# A nanobody against Leptospira CutA

The target is the divalent-cation tolerance protein CutA from Leptospira: MEQIQFIYITVKDTIEAERIARALVEERLVACANILPAVTSIYIWKNELQSDSEVLLFLKTKESLVDRAISRAKELHSYEVPCIVSYEAKNGNPDYLEWIRNSL

The starting nanobody, numbered sequentially along its chain: QVQLVESGGGLVQSGDSLRLSCTASGRAISLLWMGWYRQAPGKRRELVADISVEGNIYYADSVKGRFTISRDNTKDTVYLQMNSLKPEDTAVYYCNAYDTEEVQFYWGKGTQVTVSS

Predicted structure:
């Protein structure tokens, strides 16, 4: 069975998160999107410590679509260097994993 | 319930312009996230442009600078002005509405756009 991939994305606000989520689900690049409305991002940018309020977007797709889903998310993303990273789902509820495959 | 009716599609030559319209009934478009998707034969449906309730606008890279989305809240109509059309723009264009309050999605029936070379 084809492996399931999760995609972790931080975006600037809920409008952008909803746009990316809706587009990727409607385009059948991901089966499901979760939007977590508040995350604090702490990082160094241009040698300065930053603390920003962002939105977390968590996407679920299959391995054959993951590169296309990342590319499409980047097109929709407003940042020049967006955080878009995939993780492999090693184990899971088999009924849920199959639902993901059948939704794509 | 919201109903969406598209118009303005047709057969044109490369380089021509078309203006698509989508008129909503059942809810004021000032309350709706409105957009245009397209689907070419054998391809997945893709978001082309949208405009949020607050007026935030998105364009796909393939259409930036050529297409313009706008709305007229007094006519409950959203427009897609398509300039400098290319054969790659050939698709069925669907109007989409998202009512964030009711958490409901609505689709028009679509209008065909065909661009010959």
């Amino acid at each position: 069975m084809e492996q399931i991939q999760f995609i972790y994305i931080t975006v600037k606000d809920t409008i952008e998160a909803e746009r990316i989520a809706r587009a990727l689900v409607e385009e059948r690049l991901v089966a499901c999107a979760n939007i977590l409305p508040a995350v604090t991002s702490i990082y160094i940018w241009k040698n300065e410590l930053q603390s920003d309020s962002e939105v977390l977007l968590f996407l679920k797709t299959k391995e054959s679509l993951v590169d296309r889903a990342i590319s499409r998310a980047k097109e929709l993303h407003s940042y020049e260097v967006p955080c878009i990273v995939s993780y492999e789902a090693k184990n899971g509820n088999p009924d849920y994993l199959e639902w993901i495959r059948n939704s794509l | 319930q919201v109903q969406l009716v598209e118009s303005g599609g047709g057969l044109v030559q490369s380089g021509d312009s078309l203006r698509l319209s989508c008129t909503a009934s059942g809810r004021a478009i000032s309350l709706l996230w409105m957009g245009w998707y397209r689907q070419a034969p054998g391809k997945r449906r893709e978001l082309v442009a949208d405009i949020s309730v607050e007026g935030n606008i998105y364009y796909a890279d393939s259409v930036k600078g050529r297409f313009t989305i706008s709305r007229d809240n007094t006519k409950d109509t959203v427009y897609l002005q398509m300039n400098s059309l290319k054969p790659e723009d050939t698709a069925v264009y669907y109007c989409n509405a998202y009512d964030t309050e009711e958490v409901q999605f609505y689709w028009g029936k679509g209008t065909q756009v065909t661009v010959s070379s």

All structures and effects on binding described here are computer predictions, not experimental measurements.

## CDR1 and the edge of CDR2

The first variant, W33T, ranks worse than the starting design, which remains the template. Trp33, in the binder's CDR1, lays its indole against Ile15, Glu18 and Arg19 on a target helix. With threonine there, the model finds no dependable placement for the nanobody. A short, branched side chain probably cannot cover the same stretch of helix.

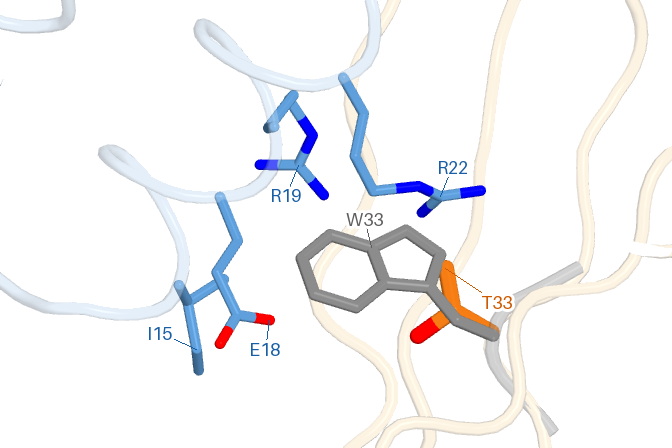
W33T overlaid on the template's pose near target Ile15, Glu18, Arg19 and Arg22, with the old side chain gray, the new one orange and target residues blue. Only one of the repeated predictions is pictured each time, with dashes for its possible hydrogen bonds; the text follows the consensus of the predictions, so the two can differ.

I57T, in CDR2, gives a predicted loss and is not kept. The binder's Ile57 only grazes target Arg19, yet the threonine variant has no well-defined binding position. So marginal a contact does not explain the result.

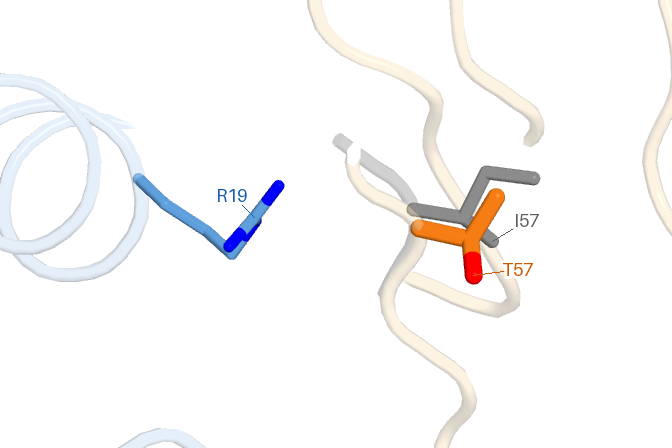
The I57T substitution beside target Arg19.

## CDR3 at target Arg22

With N96R the modelled interface deteriorates, so Asn96 stays. This CDR3 asparagine hydrogen-bonds to the target's Arg22, and the variant cannot be docked with confidence. A compact, neutral amide is a natural partner for a guanidinium group, whereas a second arginine would bring extra bulk and a like charge. Either could be responsible.

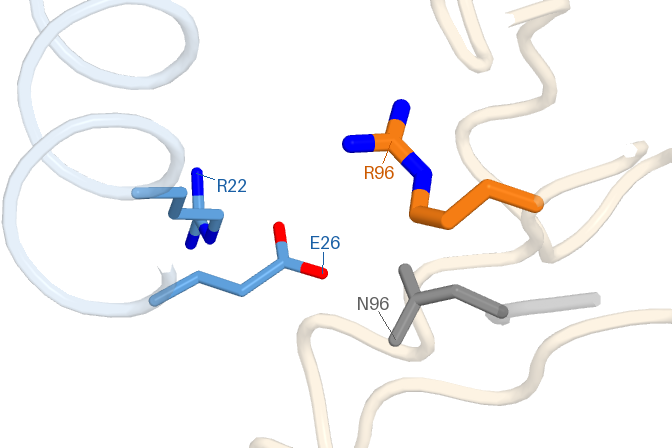
The N96R substitution with target Arg22 and Glu26.

## CDR2 around target Arg19

Y58L is computed to be unfavorable, and the template is unchanged. The binder's Tyr58 rests against target Arg19 and Leu76 and makes a hydrogen bond to Arg72. Leucine keeps the hydrophobic character but has neither ring nor hydroxyl, and the variant's placement is uncertain. This substitution alone cannot tell us which feature matters.

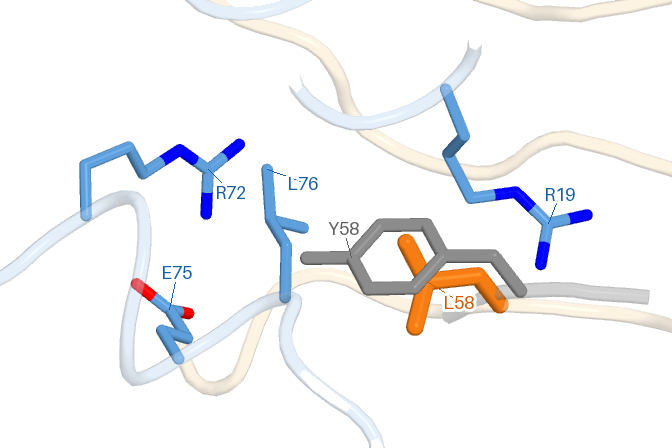
The Y58L substitution among target Arg19, Arg72, Glu75 and Leu76.

Y58H, at the same position, also ranks below the template and is dropped. Histidine offers a ring and can form hydrogen bonds, but the model again fails to settle on a complex. The imidazole may be too small and polar to span target Arg19 and Leu76 as tyrosine does.

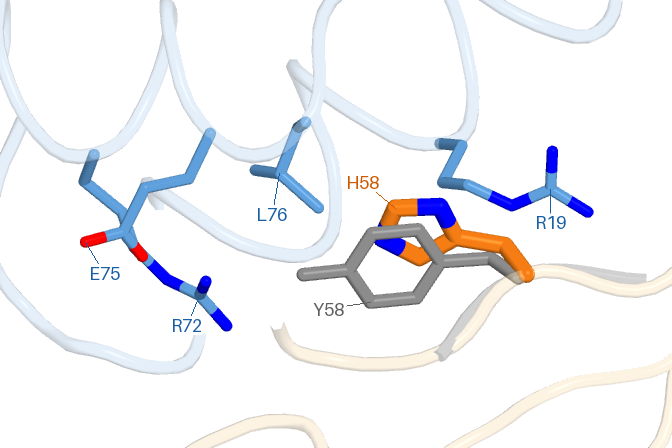
Y58H superposed on the template's pose, with target Arg19, Arg72, Glu75 and Leu76.

N56R brings a predicted gain and becomes the template. Asn56, in the binder's CDR2, hydrogen-bonds to target Arg19 through both its backbone and its side chain. Arginine keeps the backbone bond and gives up the other, reaching instead to form a salt bridge with Asp13 in a target loop and to lie against Ile15. The binder's Glu54 also comes into contact with Ile15.

Arginine suits such a spot because its aliphatic stem can cover a hydrophobic residue while its tip pairs with a carboxylate. It does bring positive charge close to the target's Lys12 and Arg19, but the new contacts appear to outweigh that cost.

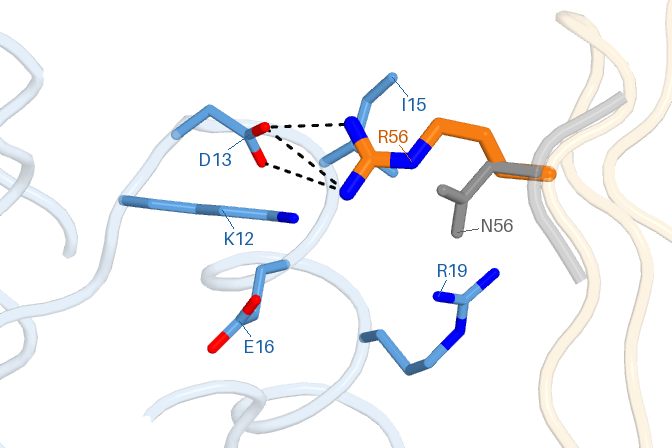
The N56R substitution with target Lys12, Asp13, Ile15, Glu16 and Arg19.

## The helix face from Ile15 to Arg22

W33F, made on the template that now carries Arg56, produces a large predicted loss and is discarded. In this template the binder's Trp33 touches target Arg22 as well as Ile15, Glu18 and Arg19. The phenylalanine variant yields no reliable complex, which suggests that aromatic character is not enough. The breadth of the indole, or perhaps its NH group, seems to count.

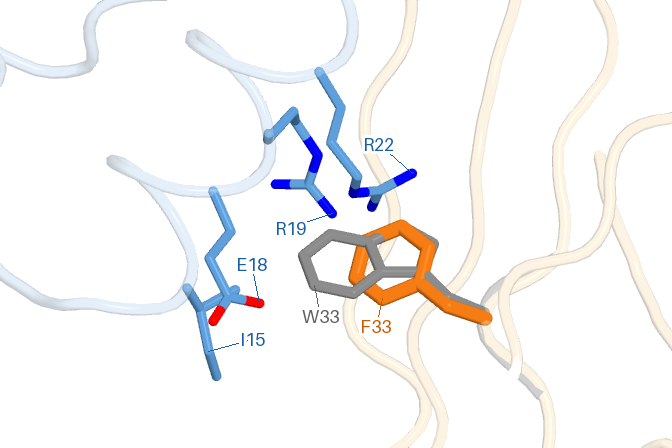
W33F laid over the template's pose, with target Ile15, Glu18, Arg19 and Arg22.

D50S is expected to be a much weaker binder, so the template keeps its aspartate. Asp50, in CDR2, sits against target Arg19 and forms a salt bridge with it. Serine is shorter and uncharged, and the nanobody's position becomes indeterminate. A likely reason is that Arg19, surrounded by binder side chains, needs a countercharge to offset its reduced access to water.

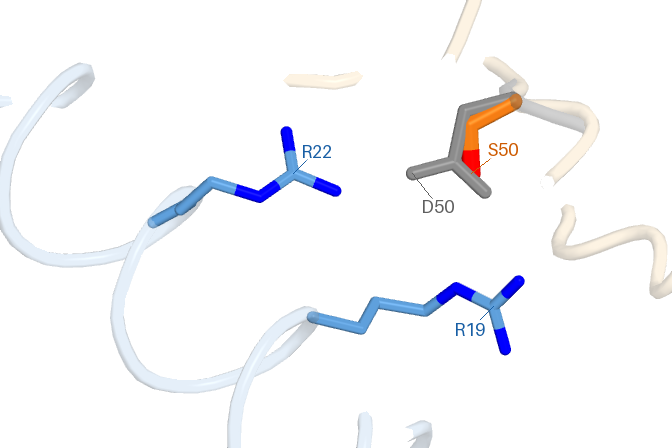
D50S overlaid on the template's pose beside target Arg19 and Arg22.

The modelled interface deteriorates sharply with Y98N, which is set aside. Tyr98, in the binder's CDR3, lies against target Arg22, and aromatic rings are good partners for arginine's flat, charged tip. Asparagine offers little comparable surface, which may be why the model cannot place this variant convincingly.

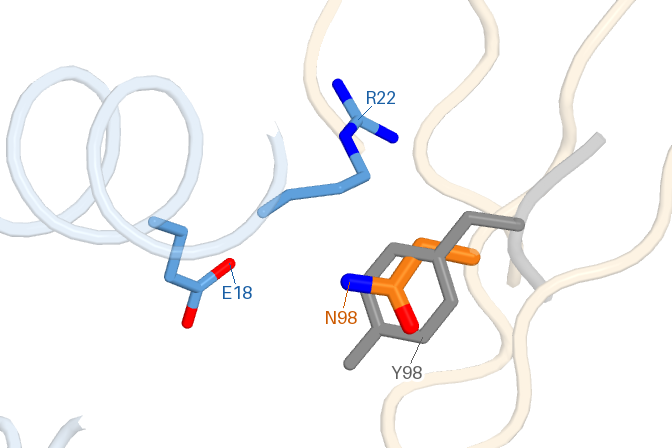
The Y98N substitution near target Glu18 and Arg22.

W33K ranks far worse than the template and is not carried forward. Lysine could in principle pair with target Glu18, but no trustworthy arrangement emerges. Its narrow, flexible chain is presumably a poor replacement for the indole across Ile15, Glu18, Arg19 and Arg22, and its charge would lie near both arginines.

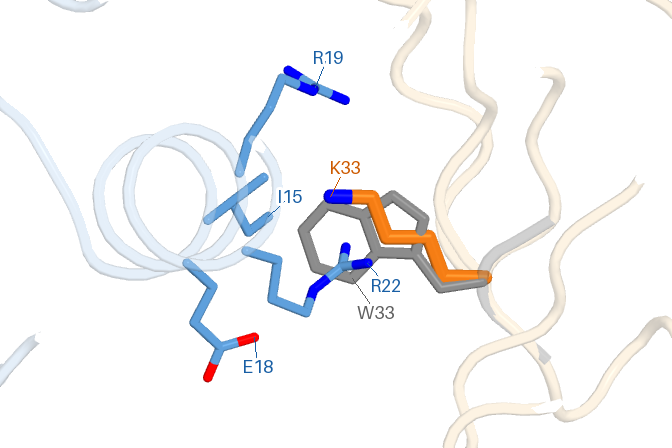
W33K superposed on the template's pose, with target Ile15, Glu18, Arg19 and Arg22.

For Y98D the result is a large predicted loss, and Tyr98 stays. An aspartate might look like a good match for target Arg22, but the model gives no credible docking for it. The nearby target Glu18 could repel the carboxylate. Since neutral asparagine also fares badly, however, losing the ring's contact with Arg22 is the simpler interpretation.

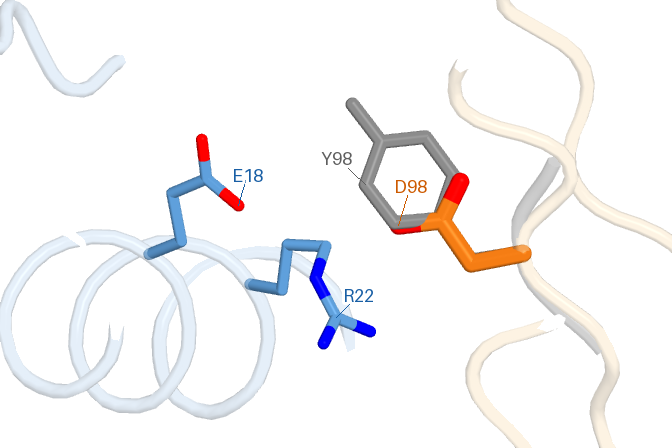
Y98D laid over the template's pose near target Glu18 and Arg22.

W33Y is computed to be strongly unfavorable, leaving the template as it is. Tyrosine provides both a ring and a hydrogen-bond donor, yet its binding position remains unresolved. Taken with threonine, phenylalanine and lysine, this suggests that the helix surface from target Ile15 to Arg22 calls for the size and shape of tryptophan's fused rings.

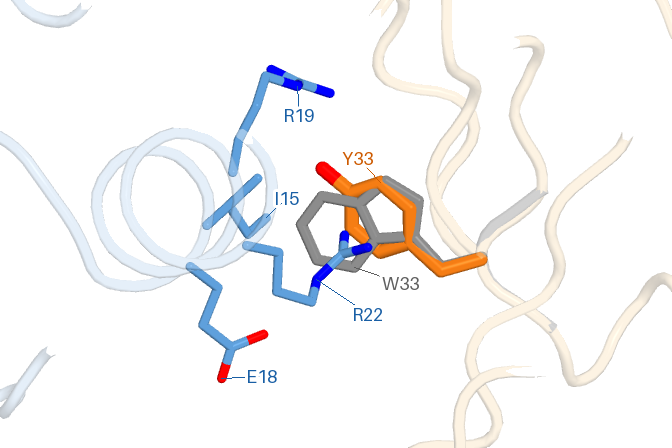
W33Y overlaid on the template's pose, with target Ile15, Glu18, Arg19 and Arg22.

## Between target Arg19 and Leu76

Y58N ranks far below the template and is not retained. The binder's Tyr58 still contacts target Arg19 and Leu76 and hydrogen-bonds to Arg72. Asparagine has polar groups but little reach or nonpolar surface, so it probably cannot bridge these residues. The variant's placement is too uncertain to show any replacement contacts.

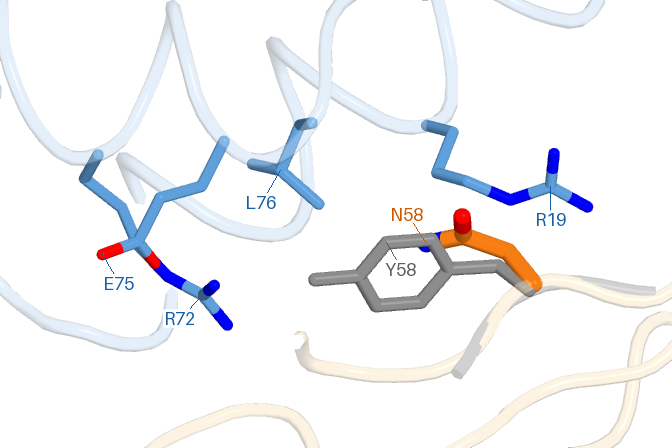
Y58N superposed on the template's pose among target Arg19, Arg72, Glu75 and Leu76.

A much weaker binder is also expected from Y58S, and the template stands. Serine retains a hydroxyl but holds it close to the backbone, and the model reaches no firm arrangement of the two proteins. Removing the ring would plausibly leave a gap between target Arg19 and Leu76.

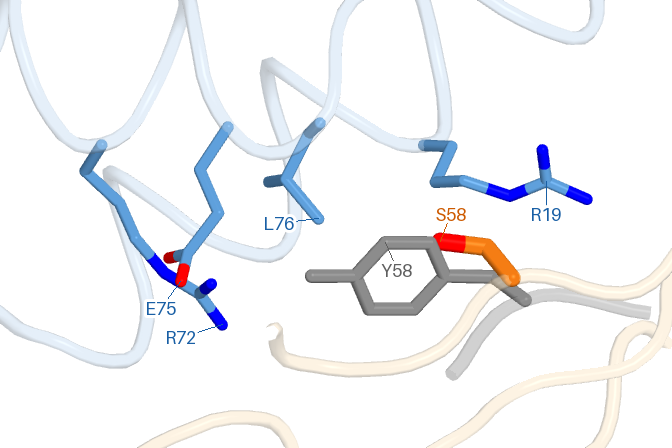
The Y58S substitution with target Arg19, Arg72, Glu75 and Leu76.

With Y58W the modelled interface improves greatly, and this variant becomes the template. Tryptophan keeps the tyrosine's contacts with target Arg19 and Leu76 and extends to Glu75, while the hydrogen bond to Arg72 disappears. The binder's framework residue Asp61 now also rests against Glu75 and hydrogen-bonds to it through its own backbone, although this puts two negative charges close together.

The bond from position 58 to Arg72 is therefore dispensable in the model. Leucine, histidine, asparagine and serine are all smaller than tyrosine and rank worse, whereas the larger tryptophan ranks better. The most consistent reading is that this site rewards a broad aromatic surface, with the new Asp61 contacts possibly contributing.

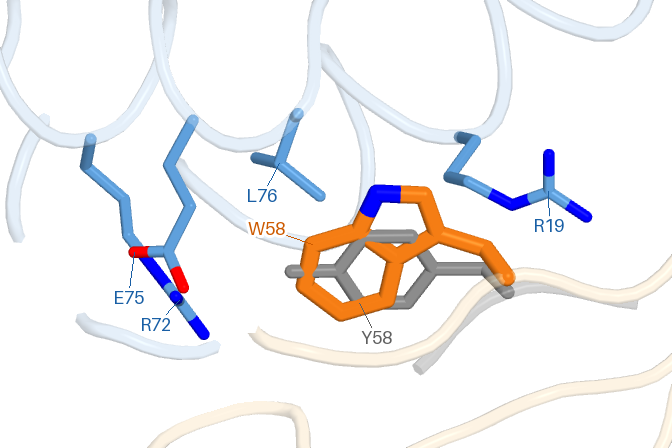
The Y58W substitution among target Arg19, Arg72, Glu75 and Leu76.

## Position 96 and target Arg22

N96W, made on the template carrying Arg56 and Trp58, gives a large predicted loss and is not adopted. It removes the amide that hydrogen-bonds to target Arg22, and the resulting complex is poorly defined. The binder's Trp33, Tyr98 and Phe105 already flank that arginine, so there may be no room for another ring. Both arginine and tryptophan fare worse here, consistent with a site suited to a small hydrogen-bonding residue.

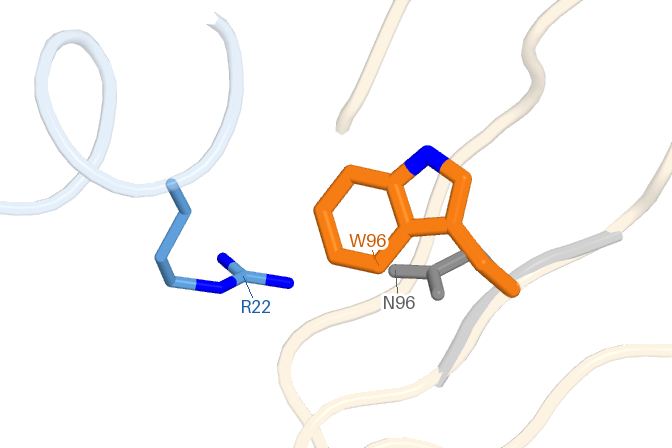
N96W overlaid on the template's pose beside target Arg22.

## The interface as a whole

The best design is N56R/Y58W, which ranks far better than the starting nanobody, although confidence in its modelled interface is only moderate.

Its sequence is: QVQLVESGGGLVQSGDSLRLSCTASGRAISLLWMGWYRQAPGKRRELVADISVEGRIWYADSVKGRFTISRDNTKDTVYLQMNSLKPEDTAVYYCNAYDTEEVQFYWGKGTQVTVSS

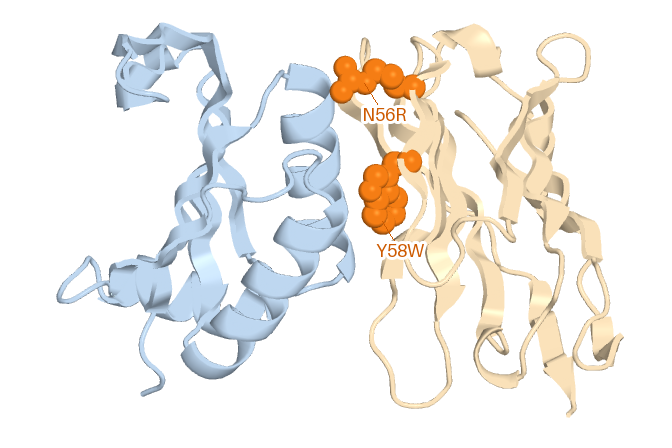
The whole final complex, with the target pale blue, the binder pale orange and the side chains that differ from the start shown as orange spheres.

The predictions favor a binder built around the target's Arg19 and Arg22. Arg19 is met by a carboxylate at binder position 50 and by tryptophans at 33 and 58, the first also covering Ile15, Glu18 and Arg22 and the second reaching Glu75 and Leu76. Arg22 is best served by the small amide of Asn96 and the ring of Tyr98. At position 56, a long, positively charged side chain is favored, lying along target Ile15 and pairing with Asp13.

The model also places the binder's Phe105 against target Arg22, Tyr37 and Trp107 against Glu26, and Arg44 in a hydrogen bond with the backbone of Arg28. Binder Leu47 touches target Ala23 and makes backbone hydrogen bonds to Glu27 and Arg72. None of these binder residues is varied, so their importance is untested.

The predictions argue against smaller side chains at binder positions 33, 58 and 98, against removing the charge at 50, and against bulky residues at 96. They also favor keeping Ile57 over threonine, for reasons its contacts do not reveal. Overall, they favor broad aromatic surfaces against this target's arginines, supported by well-placed salt bridges.